Target, the ligand-binding domain of an AsnC/Lrp-type transcription regulator from the TACK group of archaea: MVRGLILIKTTARAVSLRFPNVVKEARKIPGVTDAFSVFGRFDVAVFIEAEDYDKLREIASKVNAIPGVKSTETLSEA
Starting binder, a 67-residue minibinder: SLEEKIEFIKAIIKRIMEEYPPKIPPEIREALENLLKEIDNATTEEEVKEYVEELIEIYEEIMEAQN

Predicted starting complex, target first:
């Protein structure tokens, strides 16, 4: 079991109602244990757990694919 | 659970201090050490969120110090 913290930058001009709430979409992804908005140069923090590093990477890829996500950084304990 | 989040955040802080020891300015290392101590006092999800925001600020400073 490996854990990660994904730091998300969202698009600055996602004012359209067509863009989903990144926090809500992240919480739907299996392996995401929590997600919330943050202040600073990142906009959303996402806690993830996975069986191994390959699965952790798969979850991070799904998070990066959420509409409104500009970029991500992943911090892990290993 | 709240305790599990705290332990994970502490593990991340410890890893950062282990992975970047020669490149972390003393002020930033002290900030990480203080955060490691302070997060044990967190009793709410909101407090944990505030500590995550502090970690993010410190992490950004570390990344700037690398270049």

The binding site is mostly a strand surface. Target residues Arg3, Gly4, Leu5, Leu7, Thr33, Asp34, Phe36, Ala45, Phe47, Glu73, Leu75 and Ser76 lie in strands. Arg27 comes from a helix, while Val38 through Phe42, Glu77 and Ala78 lie in loops. The site therefore has a greasy middle, built around Leu5, Phe36, Phe47 and Leu75, and a rim dotted with charges: positive at Arg3, Arg27 and Arg41, negative at Asp34, Glu73 and Glu77.

The starting binder is a bundle of three helices. Helices 1 and 3 lie against the target, and helix 2 sits behind them. Every structure described here is a computer model, and computation alone judges whether a mutation strengthens, weakens or preserves binding; nothing has been measured. Each trial is compared with the best design so far.

Trial 1 combines A11K, on helix 1, with K49R, on helix 3. The pair is predicted to boost binding, and it becomes the best design so far. Ala11 only grazes the target's Glu77, whereas Lys11 forms a salt bridge with it, despite sitting near the positive Arg3. At position 49, Lys rests against Phe36; Arg keeps that contact and adds a salt bridge with Asp34, though target Arg27 is close by. New charge pairing with two target acids probably helps, but the trial doesn't separate the two mutations.

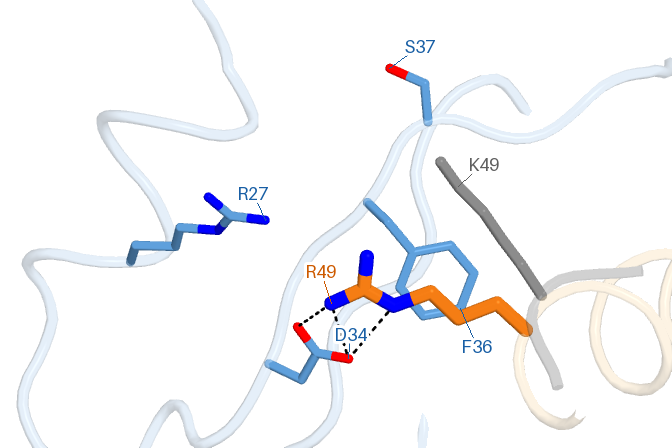
Close-up of K49R, with the old side chain in gray, the new one in orange and target residues Arg27, Asp34, Phe36 and Ser37 in blue. These views use one predicted model apiece and draw its polar contacts as dashes; a bond that most other predictions lack is treated as absent in the text.

Trial 2 brings four mutations: F8Q on helix 1, and Y59R, M63K and E64Q on helix 3. Together they are predicted to be severely harmful, so the best design so far stands. Before the change, Phe8 nestles among Arg3, Gly4, Leu5, Phe47 and Glu77. Tyr59 covers Leu7 and Leu75 and hydrogen-bonds to Glu73, Met63 just reaches Glu73, and Glu64 forms a salt bridge with Arg41. The model can't place the mutant reliably, so its new contacts are unknown. Putting a polar side chain where Phe8 met a greasy patch is one likely cost.

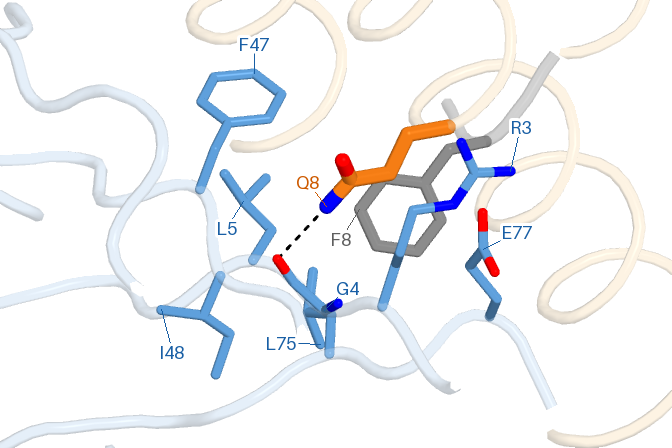
Close-up of F8Q near target residues Arg3, Gly4, Leu5, Phe47, Ile48, Leu75 and Glu77.

Trial 3 joins V52I and E60K, both on helix 3. The combination is expected to reduce affinity greatly and is not kept. In the best design so far, Val52 fits against Phe36 and Phe47, while the side chain of Glu60 hydrogen-bonds to the backbone of Arg41 and Phe42. Again the mutant has no dependable placement. The reversed charge at position 60, next to the target's positive Arg41, is a plausible problem, though V52I may share the blame.

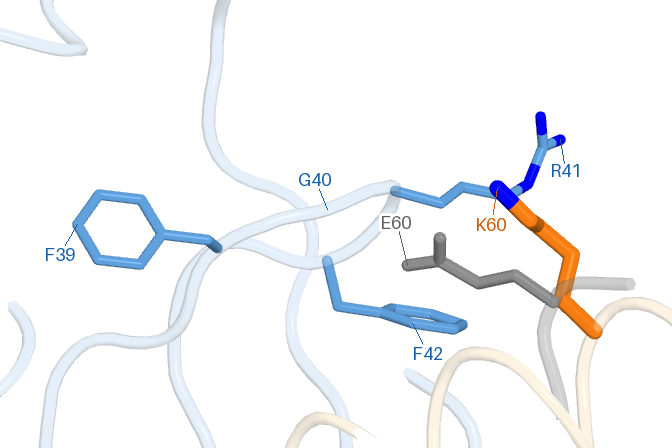
Close-up of E60K near target residues Phe39, Gly40, Arg41 and Phe42.

Trial 4 tests F8Y with R49K. It is predicted to impair binding, and the best design so far stays in place. Tyr8 gains side-chain hydrogen bonds to the backbone of Gly4, Leu5 and Ile48, but no longer rests against Leu5 or Glu77. Lys49 still touches Phe36 and now bonds to the backbone of Ser37, yet it loses Arg49's salt bridge with Asp34. That lost charge pair may outweigh the added hydrogen bonds.

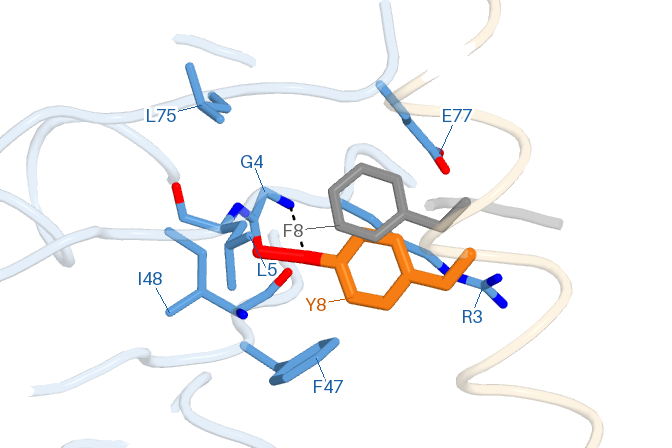
Close-up of F8Y near target residues Arg3, Gly4, Leu5, Phe47, Ile48, Leu75 and Glu77.

Trial 5 makes I12L on helix 1 and E53Q on helix 3. Binding is predicted to improve, and the double mutant is carried forward. Ile12 sits on Leu5 and Leu75; Leu12 holds both and also reaches Ser76. Glu53 leans on Val38, while Gln53 touches Val38 and Phe39 and hydrogen-bonds to the backbone of Phe39. A neutral, polar side chain probably suits this uncharged stretch of the target, but either mutation could be responsible for the gain.

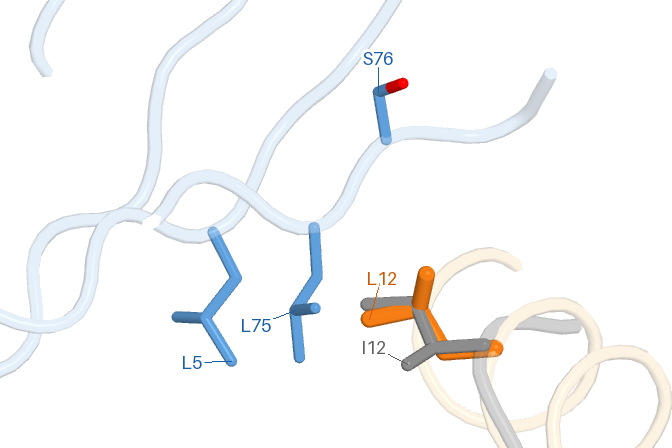
Close-up of I12L near target residues Leu5, Leu75 and Ser76.

Trial 6 introduces E4Y and F8V on helix 1, with R49W and E64L on helix 3. The set is predicted to diminish binding strongly and is dropped. Three salt bridges vanish: Glu4 with Arg3, Arg49 with Asp34, and Glu64 with Arg41. Tyr4 touches Arg3 and Thr33 and bonds to the backbone of Ile48, and Trp49 keeps Phe36 and bonds to the backbone of Ser37. Leu64 hardly meets Arg41, and the smaller Val8 gives up Leu5, Ser76 and Glu77. Charges left unpaired on the target are a likely part of the loss.

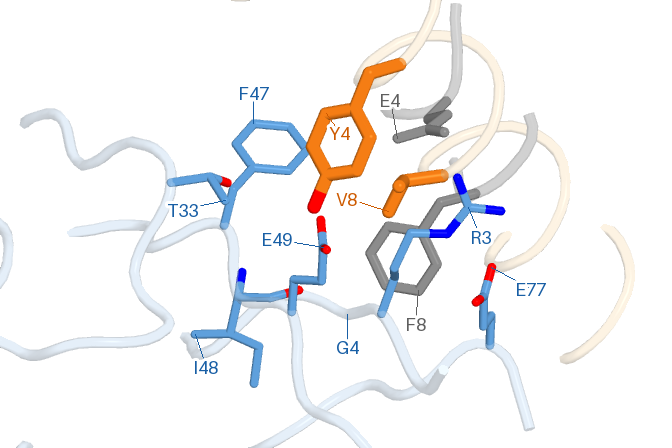
Close-up of F8V and E4Y near target residues Arg3, Gly4, Thr33, Phe47, Ile48, Glu49 and Glu77.

Trial 7 changes helix 3 twice, with I56M and E60K. This pair is predicted to be very harmful, so the best design so far is unchanged. Met56 keeps Ile56's contacts with Leu7 and Val38 and adds Ala45. Lys60, by contrast, loses Glu60's hydrogen bond to the backbone of Arg41 and its contacts with Arg41 and Phe42, ending up near the target's Lys9. Positive charge beside positive charge is the likelier fault, although I56M isn't cleared.

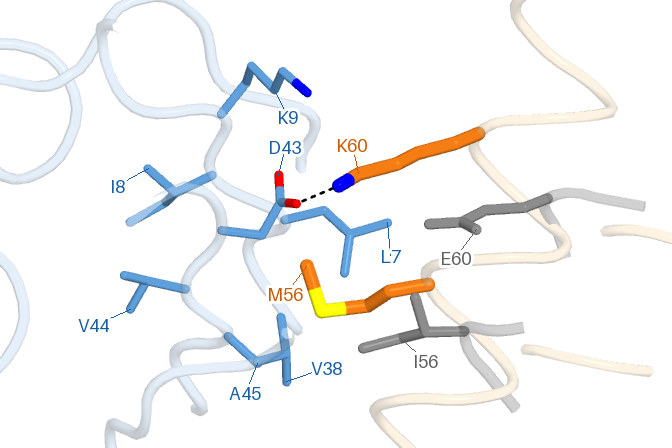
Close-up of I56M and E60K near target residues Leu7, Ile8, Lys9, Val38, Asp43, Val44 and Ala45.

Trial 8 applies E4D, E45V, R49N and E64Q. As a group they are predicted to be harmless, neither raising nor lowering affinity noticeably, and they are not adopted. Asp4 swaps a salt bridge with Arg3 for a hydrogen bond from its own backbone. Val45 removes a negative charge near Asp34, Asn49 replaces a salt bridge to Asp34 with a hydrogen bond while still touching Phe36, and Gln64 loses the salt bridge to Arg41. Gains and losses may simply cancel.

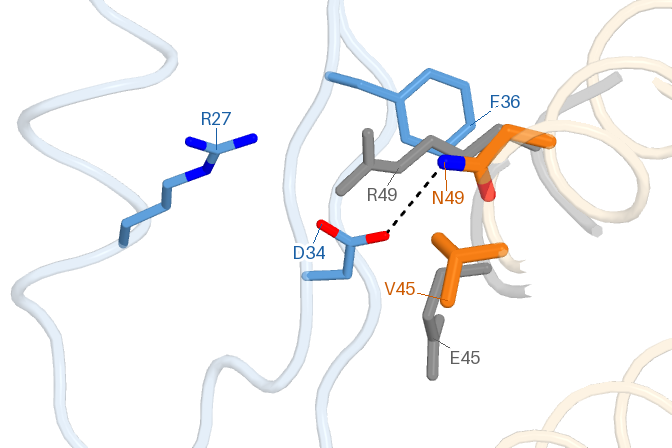
Close-up of R49N and E45V near target residues Arg27, Asp34 and Phe36.

Trial 9 is a single mutation, R15Q, near the end of helix 1. It is expected to enhance affinity and joins the best design so far. The side chain of Arg15 hydrogen-bonds to the backbone of Ser76 and lies against Glu77 and Ala78. Gln15 bonds to the backbone of both Ser76 and Ala78 and still touches Glu77. The extra hydrogen bond offers a reasonable explanation, and here the gain belongs to this mutation alone.

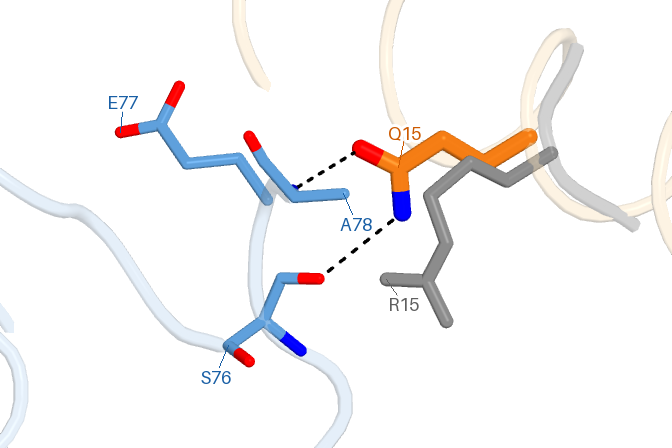
Close-up of R15Q near target residues Ser76, Glu77 and Ala78.

Trial 10 places E3P, E4S and F8L at the start of helix 1. The trio is predicted to be helpful and is carried forward. Position 3 has no steady contact with the target before or after. Glu4 sits near the target's negative Glu49; Ser4 removes that charge, keeps the backbone hydrogen bond to Arg3 and adds one from its side chain. Leu8 stays against Arg3, Gly4 and Phe47 but gives up Leu5 and Glu77. Relief of like charges at position 4 may contribute, though the trial can't divide the credit.

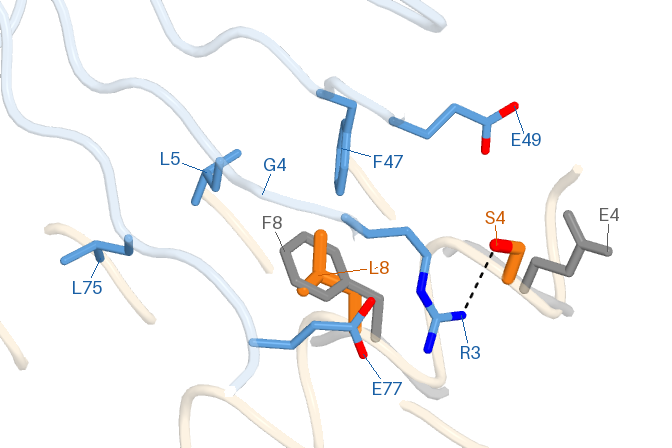
Close-up of F8L and E4S near target residues Arg3, Gly4, Leu5, Phe47, Glu49, Leu75 and Glu77.

Trial 11 combines L8Y and L12I on helix 1 with E45Y on helix 3. Binding is predicted to suffer badly, and the mutations are set aside. Tyr8 hydrogen-bonds to the backbone of Arg3, Leu5 and Leu75 and touches Glu77 as well as Leu8's old neighbors. Ile12 keeps Leu5 but loses Leu75 and Ser76, and Tyr45 finds no lasting contact. The thinner greasy contact at position 12 may matter; clearly, more hydrogen bonds at position 8 don't rescue the design.

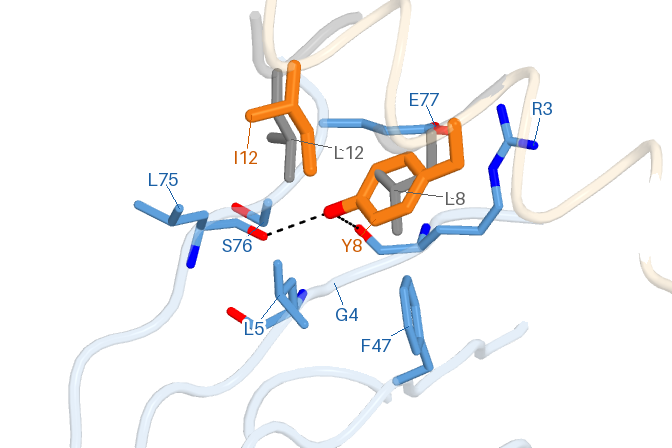
Close-up of L8Y and L12I near target residues Arg3, Gly4, Leu5, Phe47, Leu75, Ser76 and Glu77.

Trial 12 tries L8I with L12M. The two are predicted to be strongly harmful, and the best design so far remains. Ile8 touches the same residues as Leu8: Arg3, Gly4 and Phe47. Met12 keeps only Leu75, losing Leu5 and Ser76. Nearby, Lys11's salt bridge with Glu77 and Gln15's bond to the backbone of Ser76 also disappear. Poorer packing around position 12 is a fair inference, but the two mutations are not separated.

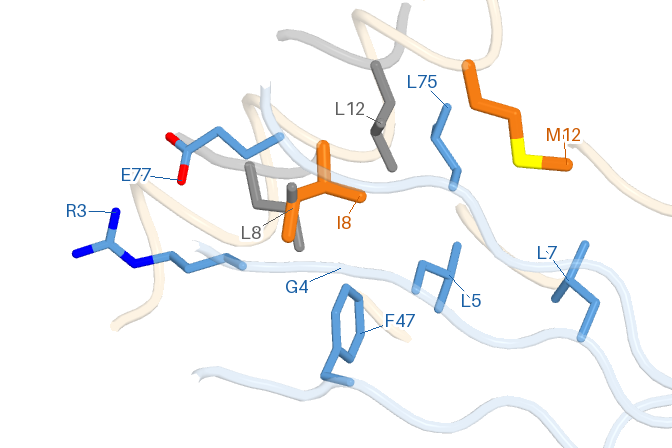
Close-up of L8I and L12M near target residues Arg3, Gly4, Leu5, Leu7, Phe47, Leu75 and Glu77.

Trial 13 pairs K10A, on helix 1, with P22G, in a loop. The change is predicted to be harmless, with affinity about level, and is not adopted. Neither position has a steady contact with the target, before or after, which fits the flat result.

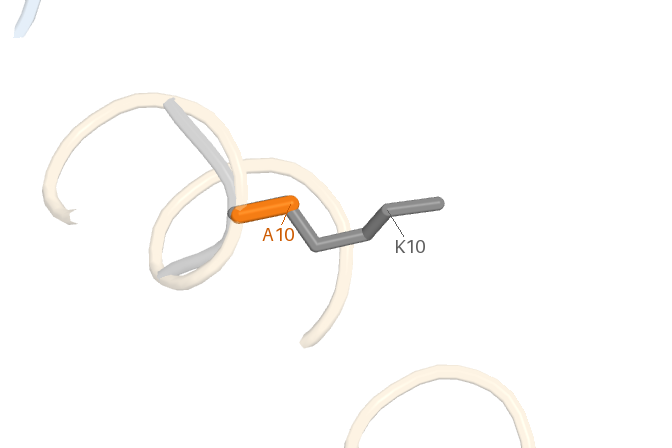
Close-up of K10A, where no target residue is close enough to be drawn.

Trial 14 places E30R and D40P on helix 2. Predicted binding is essentially preserved, and the best design so far stays as it is. Helix 2 faces away from the target at both positions, so even a reversed charge at position 30 meets no partner or rival there.

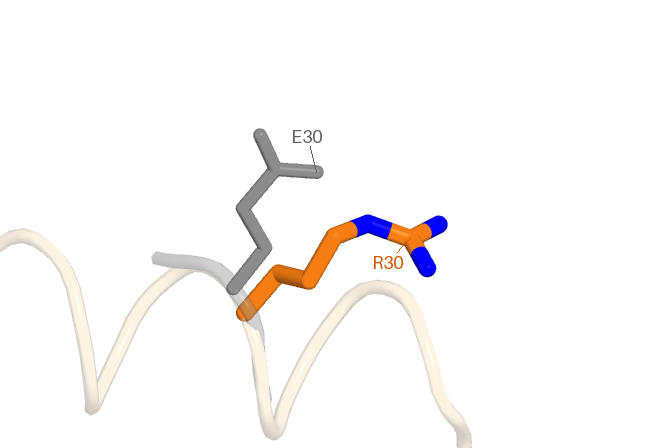
Close-up of E30R, where no target residue is close enough to be drawn.

Trial 15 gathers E7D on helix 1, T43R in a loop, and E54Q and E64D on helix 3. The group is predicted to improve binding and becomes the best design so far. Asp7 and Asp64 keep the salt bridges of the longer Glu side chains, to Arg3 and Arg41 respectively. Positions 43 and 54 make no steady contact either way, and Leu12 even loses its touch on Leu5. The listed contacts don't explain this gain.

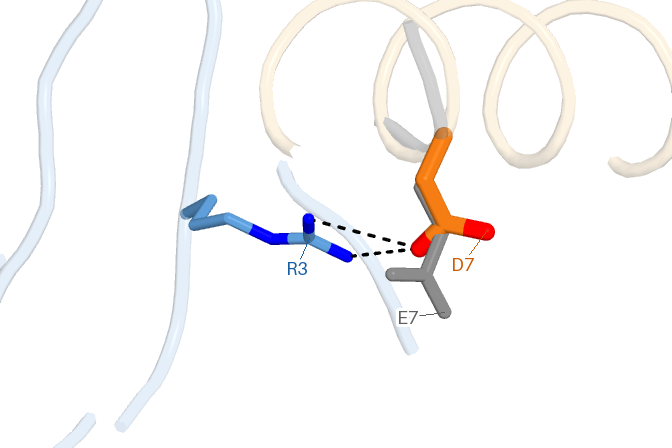
Close-up of E7D near target residue Arg3.

Trial 16 makes A31S and D40P on helix 2 and I58L on helix 3. These mutations are predicted to be neutral and are not carried forward. None of the three positions touches the target steadily in either version. Leu12 regains Leu5, but with no visible benefit to the prediction.

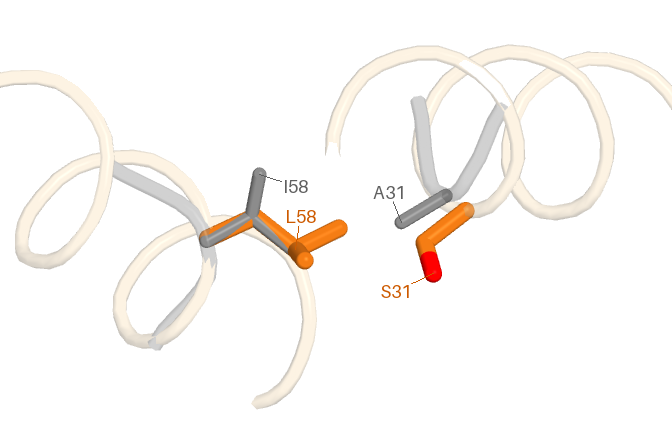
Close-up of A31S and I58L, where no target residue is close enough to be drawn.

Trial 17 joins L8A and K11R on helix 1. It is predicted to impair binding severely, and the best design so far holds. Ala8 keeps only Arg3, losing Gly4 and Phe47. Arg11 behaves like Lys11, with a salt bridge to Glu77 and Arg3 nearby. The small Ala side chain probably leaves the greasy patch uncovered.

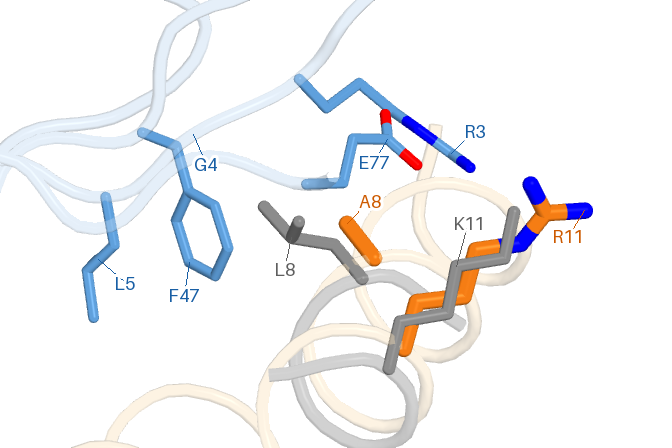
Close-up of L8A and K11R near target residues Arg3, Gly4, Leu5, Phe47 and Glu77.

Trial 18 tests K11R alone. It is predicted to be harmless, leaving affinity about where it was, and is not adopted. The salt bridge with Glu77 survives, as does the proximity to Arg3; one positive side chain does the work of the other. This also points to L8A as the source of the damage in trial 17.

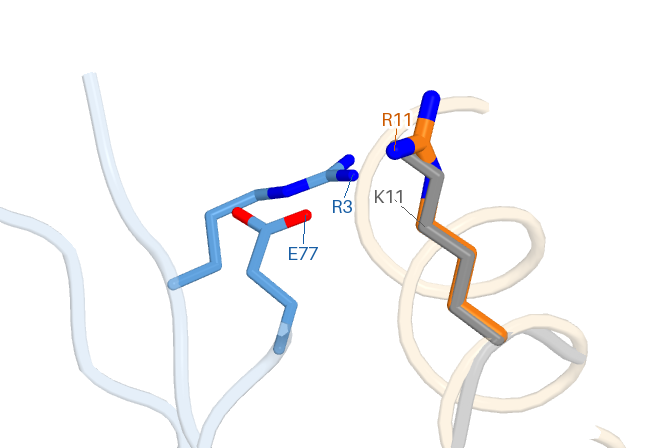
Close-up of K11R near target residues Arg3 and Glu77.

The overall best is therefore the design from trial 15, predicted to bind far better than the starting binder. It carries E3P, E4S, E7D, F8L, A11K, I12L, R15Q, T43R, K49R, E53Q, E54Q and E64D.

Final design: SLPSKIDLIKKLIKQIMEEYPPKIPPEIREALENLLKEIDNARTEEEVREYVQQLIEIYEEIMDAQN

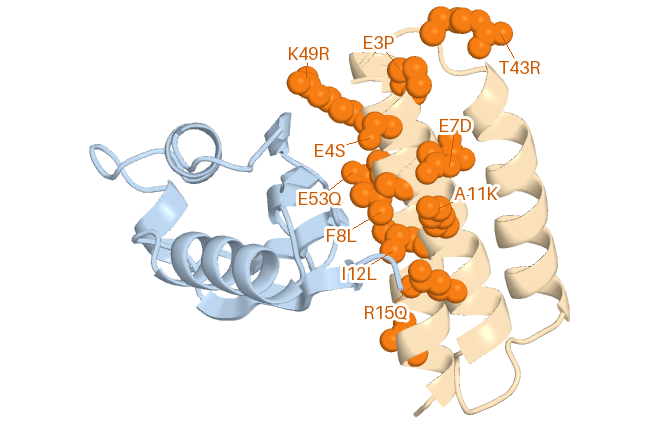
The whole final complex, with the target in pale blue, the binder in pale orange and the side chains that differ from the start shown as orange spheres.

What does this target want from a binder? The predictions favor a greasy core framed by matched charges. On helix 1, position 8 needs a hydrophobic side chain of real size: Leu serves in the final design, and Ala is the clearest mistake to avoid. Gln, Tyr, Val and Ile there appear only in losing combinations, so their individual costs remain uncertain. Position 12 favors Leu, with the same caution about Ile and Met. On helix 3, Val52, Ile56 and Tyr59 complete the core, and every trial that alters them loses, always with other mutations present.

Around the rim, the charges should oppose the target's. An acid at position 7 pairs with Arg3, and Lys or Arg at position 11 pairs with Glu77. Arg49 pairs with Asp34, and an acid at position 64 pairs with Arg41, though a group containing Asn49 and Gln64 holds its ground. Glu60 looks worth keeping, since Lys there features in two heavy losses. Where the target offers backbone, polar neutral side chains fit: Gln15 has the firmest support because it was tested alone, while Gln53 and Ser4 come from winning groups.

Positions 10, 22, 30, 31, 40 and 58, away from the target, tolerate the mutations tried and offer little to gain. Above all, the predictions advise against trading greasy contact for extra hydrogen bonds at position 8, or placing positive charge near Arg41.